# Replacements in a minibinder against a YheE family protein

The target was a YheE family protein from Bacillales.

Target sequence: MLTHFQWKNLYSDKGLPGWNVSFYYQKQLYRAIYHPNGTIEWTGNKPLYEEEESLKGSIHELMLYHVYDDK

Starting binder sequence: STRTMRKIVRAMVKLVAFYLKKYGIDPNKDKEIKDAMEELEKLAEKYQKAEDPKELKKLEKALQGVIKGLWERAGEVAAQ

This is the structural model for those sequences.
């Protein structure tokens, strides 16, 4: 379960897509760039290989809810 | 999940269109952007219909490439 999910535009200007995202999973902080094309680039701790796809799936759902939904 | 990814793919198409408008880029005035938008819509439609996980992954990769190229070309146009 991801907790304390945060997202912020990468650039301070109004026009550039891309988001820094952060969250805790199993008491460990993860940070990533969520690119506008849907790719996710880890910028801090990289998850274990077997957990990576599950975490990416959770990030996609949170971005859909917070960023994409009805916008 | 596949349902979530289908919704994200639809939202990506809308997001690209929104940002092109925000940058003042008319896709009908740049053949490369126009062709990329048409390919993006075609791939997104295929993604909505595909059921095979291998095909879905293949389409995801194609979508990622088209969107990346679109933003690169949009950046070139915006700098002109």
């Amino acid at each position: 379960m991801l907790t304390h999910f945060q997202w912020k535009n990468l650039y301070s200007d109004k026009g550039l897509p891309g988001w820094n995202v952060s969250f805790y999973y199993q008491k460990q902080l993860y940070r990533a760039i969520y690119h506008p094309n849907g790719t996710i680039e880890w910028t801090g701790n990289k998850p274990l290989y077997e957990e990576e796809e599950s975490l990416k799936g959770s990030i996609h759902e949170l971005m859909l809810y917070h960023v994409y939904d009805d916008k | 999940s596949t349902r979530t990814m289908r919704k994200i793919v639809r939202a990506m198409v809308k997001l690209v269109a929104f940002y092109l408008k925000k940058y003042g880029i008319d896709p009908n005035k740049d053949k490369e952007i126009k062709d990329a938008m048409e390919e993006l819509e075609k791939l997104a439609e295929k993604y909505q219909k595909a059921e095979d996980p291998k095909e879905l992954k293949k389409l995801e990769k194609a979508l990622q490439g088209v969107i990346k190229g679109l933003w690169e070309r949009a950046g070139e146009v915006a700098a002109q």

All structures and binding effects described here were computed, and none was measured.

## T4->S/Q64->Y

T4->S/Q64->Y lowered predicted binding relative to the parent, here the starting binder. In the parent, T4 on helix 1 lay against target H60 and E61 and hydrogen-bonded to the latter. Binder Q64, on helix 3, met target N37 and T39, with a backbone hydrogen bond to N37. The variant could not be placed reliably on the target, and neither replacement was kept.

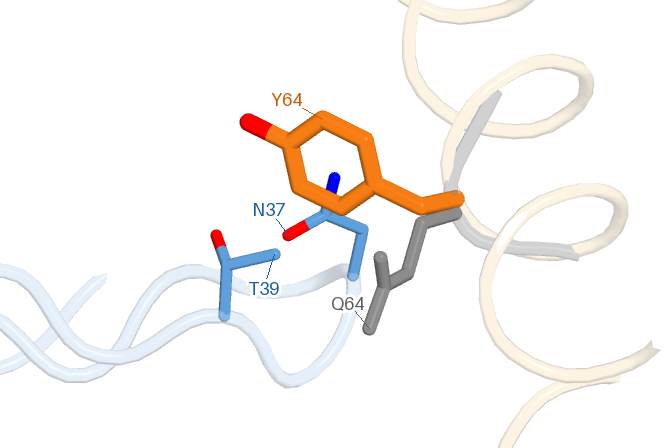
Q64->Y overlaid on the parent's pose, with the old side chain gray, the new one orange, and target N37 and T39 blue. These views use one predicted model apiece and draw its polar contacts as dashes; the text follows the consensus of the predictions, so the two can differ.

## T4->Y/I8->F

With T4->Y/I8->F, the binder was predicted to bind less strongly than the parent, which was retained. Binder I8 had rested against H60, L64 and Y68 of the target helix, a turn along from binder T4. The new pose was uncertain, but two aromatic rings may have been too bulky for this meeting of helices.

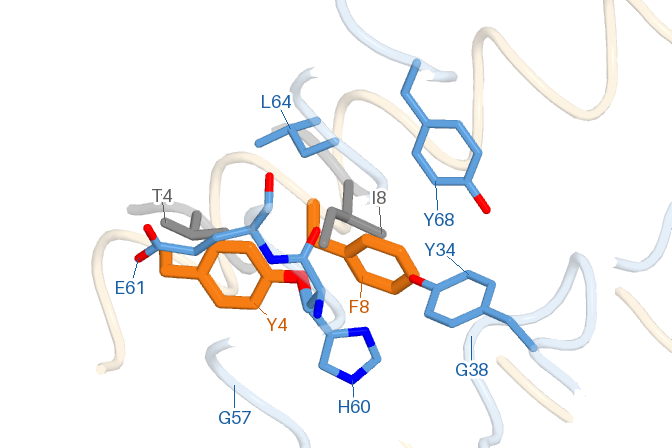
T4->Y/I8->F with target residues including H60, E61, L64 and Y68.

## K7->R/Y19->M

The modelled interaction of the K7->R/Y19->M design lost strength against the parent. On binder helix 1, K7 had contacted target L64, while Y19 had covered target loop residues G15 and P17. Aromatic rings often stack well on proline, so losing this one may have mattered, although no dependable pose emerged. The pair was dropped.

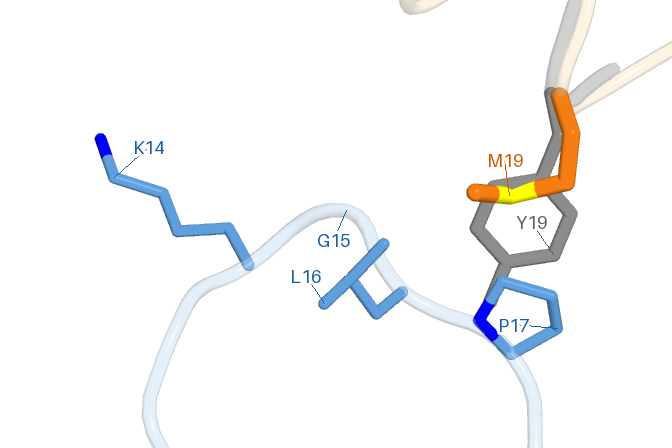
Y19->M overlaid on the parent's pose, beside target K14, G15, L16 and P17.

## M12->L/K68->G

Carrying M12->L/K68->G, the design was expected to be a weaker binder than the parent and was set aside. Binder M12 on helix 1 had leaned on target N37, which binder K68 on helix 3 only grazed. Branched leucine may have lacked methionine's reach, but the pose was unresolved and the two effects could not be separated.

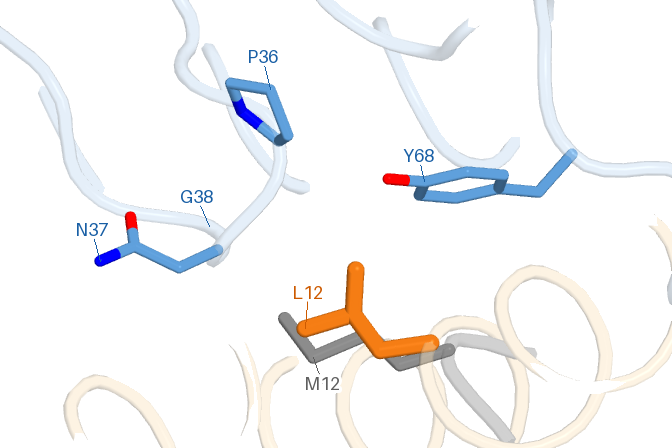
M12->L with target P36, N37, G38 and Y68.

## I8->L/A36->L

The I8->L/A36->L design performed far better than the parent in the predictions. Binder L8 met the same target residues as isoleucine had (H60, L64 and Y68), and position 36 on helix 2 made no lasting target contact before or after. Elsewhere, binder M12 gained contacts with target G38 and Y68, and binder L15 with target P17.

Moving the side-chain branch away from the backbone may have seated helix 1 better, while L36 may have stabilized the binder's fold. Neither was tested alone. This design became the parent.

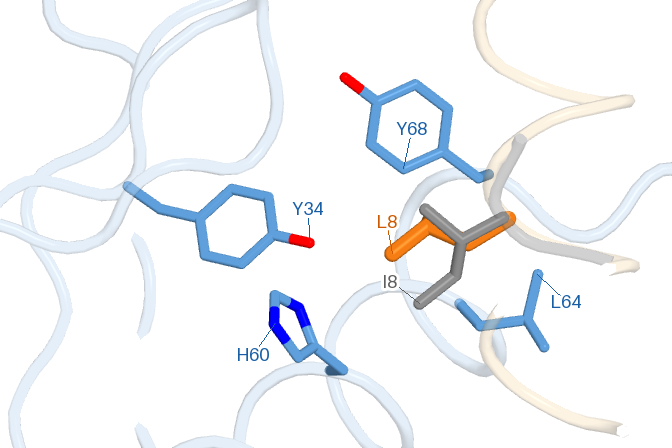
I8->L with target Y34, H60, L64 and Y68.

## L8->K/Y19->F

L8->K/Y19->F sharply reduced predicted binding relative to the new parent and was not kept. No reliable pose was obtained. Lysine plausibly brought a poorly tolerated charge to the largely nonpolar patch at target H60, L64 and Y68. Binder Y19, which touched target L16 in this parent, also lost its hydroxyl.

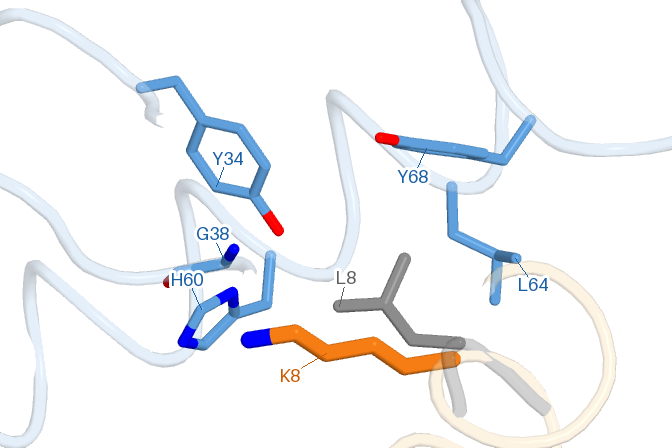
L8->K overlaid on the parent's pose, near target H60, L64 and Y68.

## T4->I/M5->Q

After T4->I/M5->Q, the binder was predicted to bind much less strongly than the parent. Binder I4 kept threonine's contact with target E61 but lost that with H60. Binder Q5 hydrogen-bonded to target H60, where methionine had made a packing contact, and binder M12 lost touch with target G38. The new bond apparently did not compensate for the looser packing, and the parent stood.

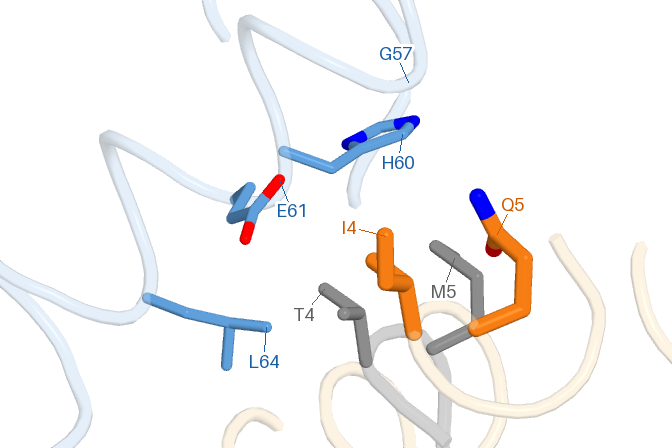
T4->I/M5->Q with target G57, H60, E61 and L64.

## L8->Y/I67->L

The computed interaction of the L8->Y/I67->L design was far weaker than the parent's, and the pair was discarded. Its geometry was uncertain. Tyrosine may have crowded leucine's site among target H60, L64 and Y68, consistent with the earlier phenylalanine design. Replacing binder I67 on helix 3 could also have disturbed its contact with target N37.

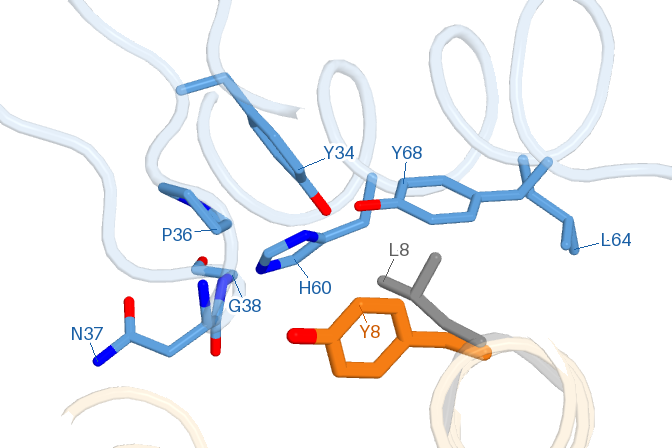
L8->Y overlaid on the parent's pose, near target Y34, H60, L64 and Y68.

## M5->I/Q64->H

Carrying M5->I/Q64->H, the design was expected to be a much weaker binder than the parent and was not pursued. Binder M5 had lain against target H60, and binder Q64 had combined a backbone hydrogen bond to target N37 with a contact to T39. Both flexible side chains gave way to stiffer ones, but without a trustworthy pose the cause remained open.

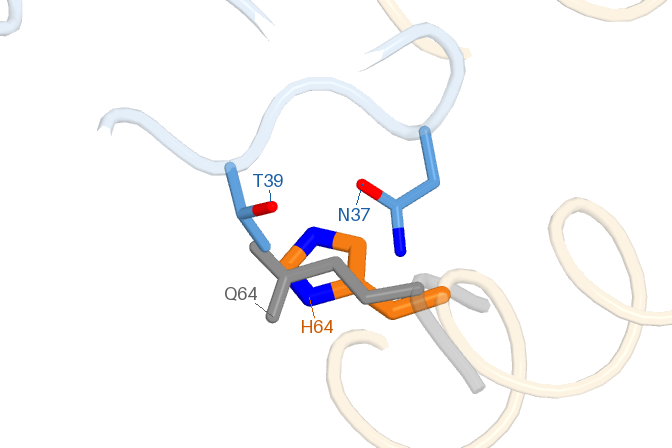
Q64->H with target N37 and T39.

## L8->R/K57->M

The L8->R/K57->M design performed far worse than the parent in the predictions and was dropped. It could not be positioned with confidence. Arginine, like lysine, put a charge where binder L8 had met target H60, L64 and Y68. Methionine, in turn, could not preserve the salt bridge from binder K57 on helix 3 to target E53. Either change might have been costly.

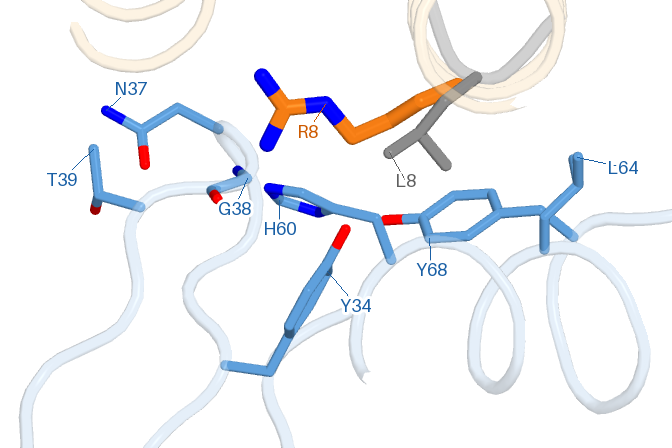
L8->R overlaid on the parent's pose, near target N37, H60, L64 and Y68.

## A11->I/K22->I

A11->I/K22->I brought predicted binding far below that of the parent, which was retained. On binder helix 1, A11 had sat against target Y68, whereas K22 had no persistent partner on the target. The variant's pose was undetermined, but isoleucine may have obstructed the close approach that alanine's methyl group allowed.

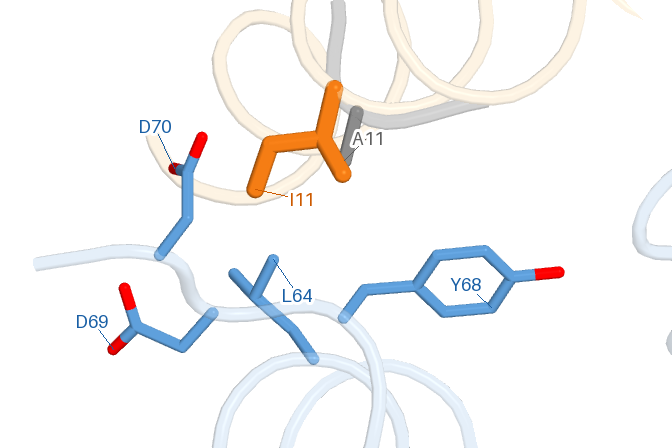
A11->I overlaid on the parent's pose, beside target L64, Y68, D69 and D70.

## S1->R/K7->I

With S1->R/K7->I, the binder was predicted to bind far less strongly than the parent. The binder's N-terminal S1 had only brushed target E61, and binder K7 had lain along target L64. Isoleucine may have been a poor substitute for lysine's long, flexible chain, though no reliable structure supported this. Neither replacement was kept.

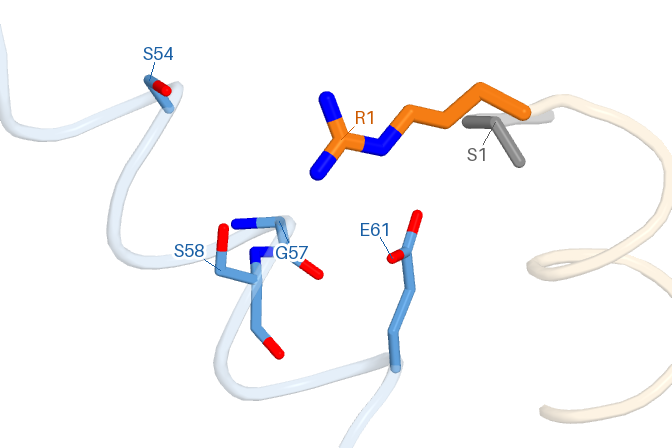
S1->R with target S54, G57, S58 and E61.

## A11->I/K57->A

The modelled interaction of the A11->I/K57->A design lost much strength against the parent. The pair again added bulk opposite target Y68 and also removed the charge that had paired with target E53. No clear pose resulted, and the design was discarded. A second loss with I11 suggested, without proving, that space there was limited.

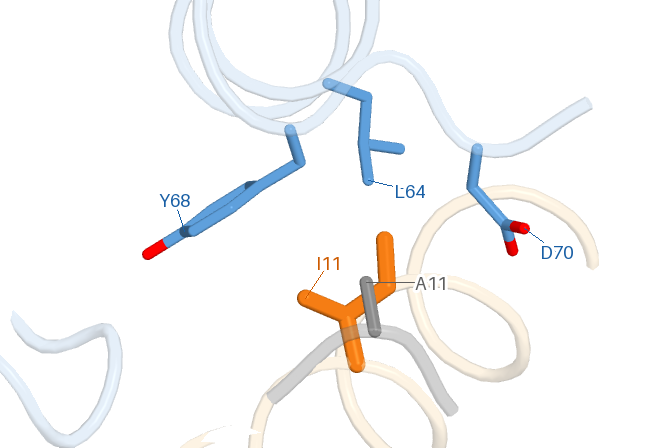
A11->I with target L64, Y68 and D70.

## K7->R/W71->F

Carrying K7->R/W71->F, the design was expected to be a far weaker binder than the parent and was not kept. Binder R7 retained the contact with target L64 and added salt bridges to E61 and D69. Binder F71 on helix 3 met target P17 and P36, as tryptophan had. Binder T4 gained a hydrogen bond to target E61 but left H60, and binder M12 left target G38. Lost packing and a smaller ring over the prolines may have outweighed the polar gains.

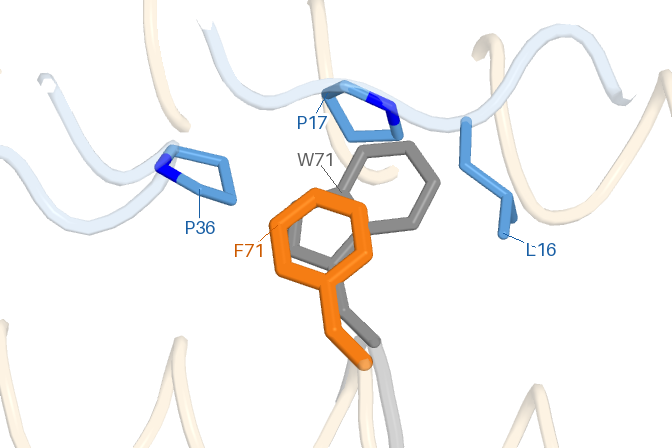
W71->F with target L16, P17 and P36.

## T4->H/A11->M

The T4->H/A11->M design fared far worse than the parent in the predictions and was set aside. Both replacements enlarged small binder residues facing the target helix, T4 at target H60 and E61, and A11 at target Y68. Crowding was plausible, as in the other designs that enlarged A11, but the new contacts could not be established.

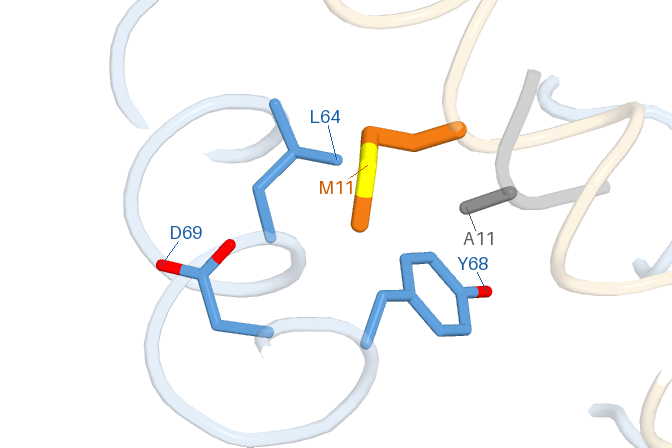
A11->M with target L64, Y68 and D69.

## K14->H/Y19->L

K14->H/Y19->L greatly lowered predicted binding relative to the parent. Binder K14 on helix 1 had formed a salt bridge with target D70, whereas histidine found no stable partner. At binder position 19, the contact shifted from target L16 to P17. Loss of the charge pair, the aromatic ring or both may have been responsible, and the parent was retained.

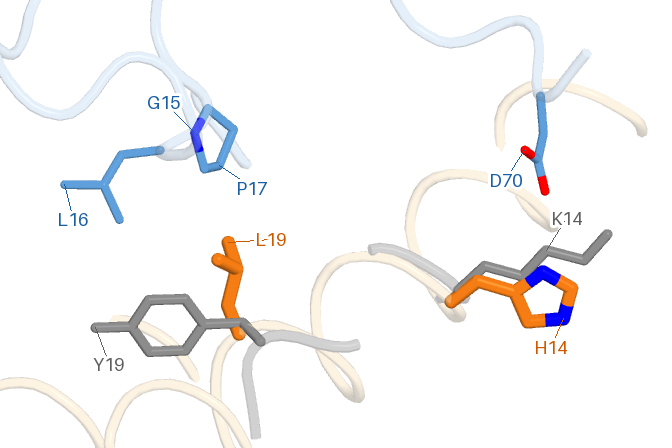
K14->H/Y19->L with target G15, L16, P17 and D70.

## M5->K/Q64->E

After M5->K/Q64->E, the binder was predicted to bind much less strongly than the parent. Binder K5 still touched target H60, and binder E64 preserved the backbone hydrogen bond to target N37 and the contact with T39. Binder T4 gained a hydrogen bond to target E61, while binder M12 parted from target G38. These modest changes did not explain so large a loss, although partly burying two new charges might. The pair was dropped.

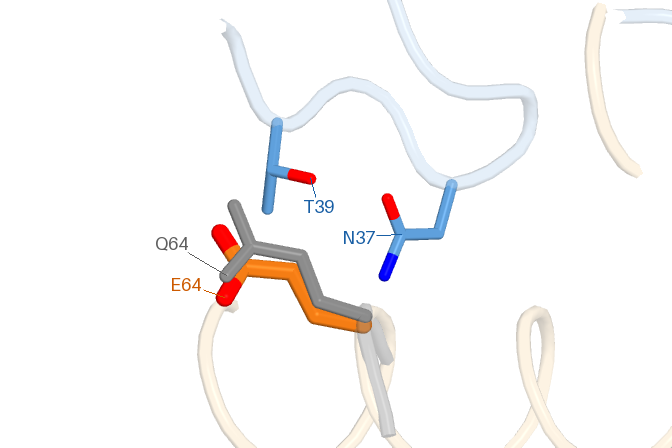
Q64->E with target N37 and T39.

## K68->G/A74->I

The modelled interaction of the K68->G/A74->I design gained strength over the parent, and both replacements were kept. On binder helix 3, G68 skimmed target N37 as lysine had, while I74 made slight contact with target L16, where alanine had made no steady one. Binder Y23 gained a hydrogen bond to the backbone of target G15, and binder M12 lost its contact with target G38.

Closer engagement of the target loop around G15 and L16 may have helped. K68->G had earlier accompanied a loss alongside M12->L, and neither it nor A74->I was examined alone.

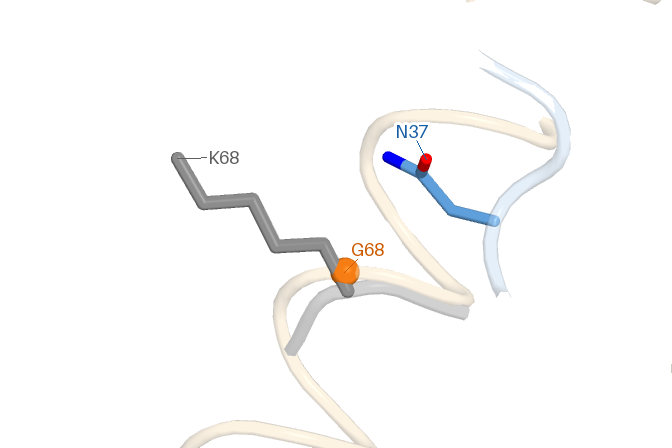
K68->G with target N37.

## I8->L/A36->L/K68->G/A74->I and the interface

The best design overall carried I8->L/A36->L/K68->G/A74->I. Its predicted binding far exceeded that of the starting binder, and its interface was modelled with confidence.

Final binder sequence: STRTMRKLVRAMVKLVAFYLKKYGIDPNKDKEIKDLMEELEKLAEKYQKAEDPKELKKLEKALQGVIGGLWERIGEVAAQ

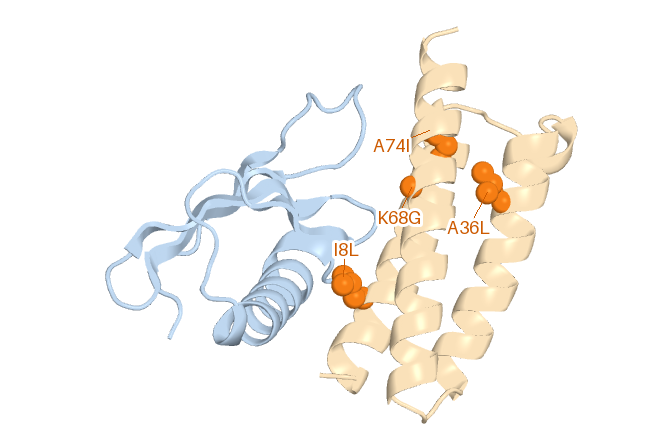
The final complex, with the target pale blue, the binder pale orange, and side chains that differ from the start as orange spheres.

Because replacements came in pairs, preferences at single positions remained inferences. Against the target helix bearing H60, E61, L64 and Y68, the predictions favored a closely fitted, mostly nonpolar face on binder helix 1. This meant leucine at 8, a small alanine at 11, threonine at 4, flexible methionines at 5 and 12, and lysine at 7, with L15 spanning target Y68 and P17.

At the target loops, they favored aromatic binder residues: Y19 on target P17, W71 across target L16, P17 and P36, and Y23 hydrogen-bonding to the backbone of target K14 and G15. Binder K22 bonded to the backbone of target D13, and binder Q64 and I67 held target N37. Lysines appeared useful at binder 57, opposite target E53, and possibly at 14, which had paired with target D70 in the preceding parent.

The predictions disfavored designs with charged or aromatic residues at binder position 8, added bulk at 4 or 11, new charges at 5 and 64, or smaller side chains at 19 or 71. Extra salt bridges and hydrogen bonds did not rescue designs that lost packing against target H60.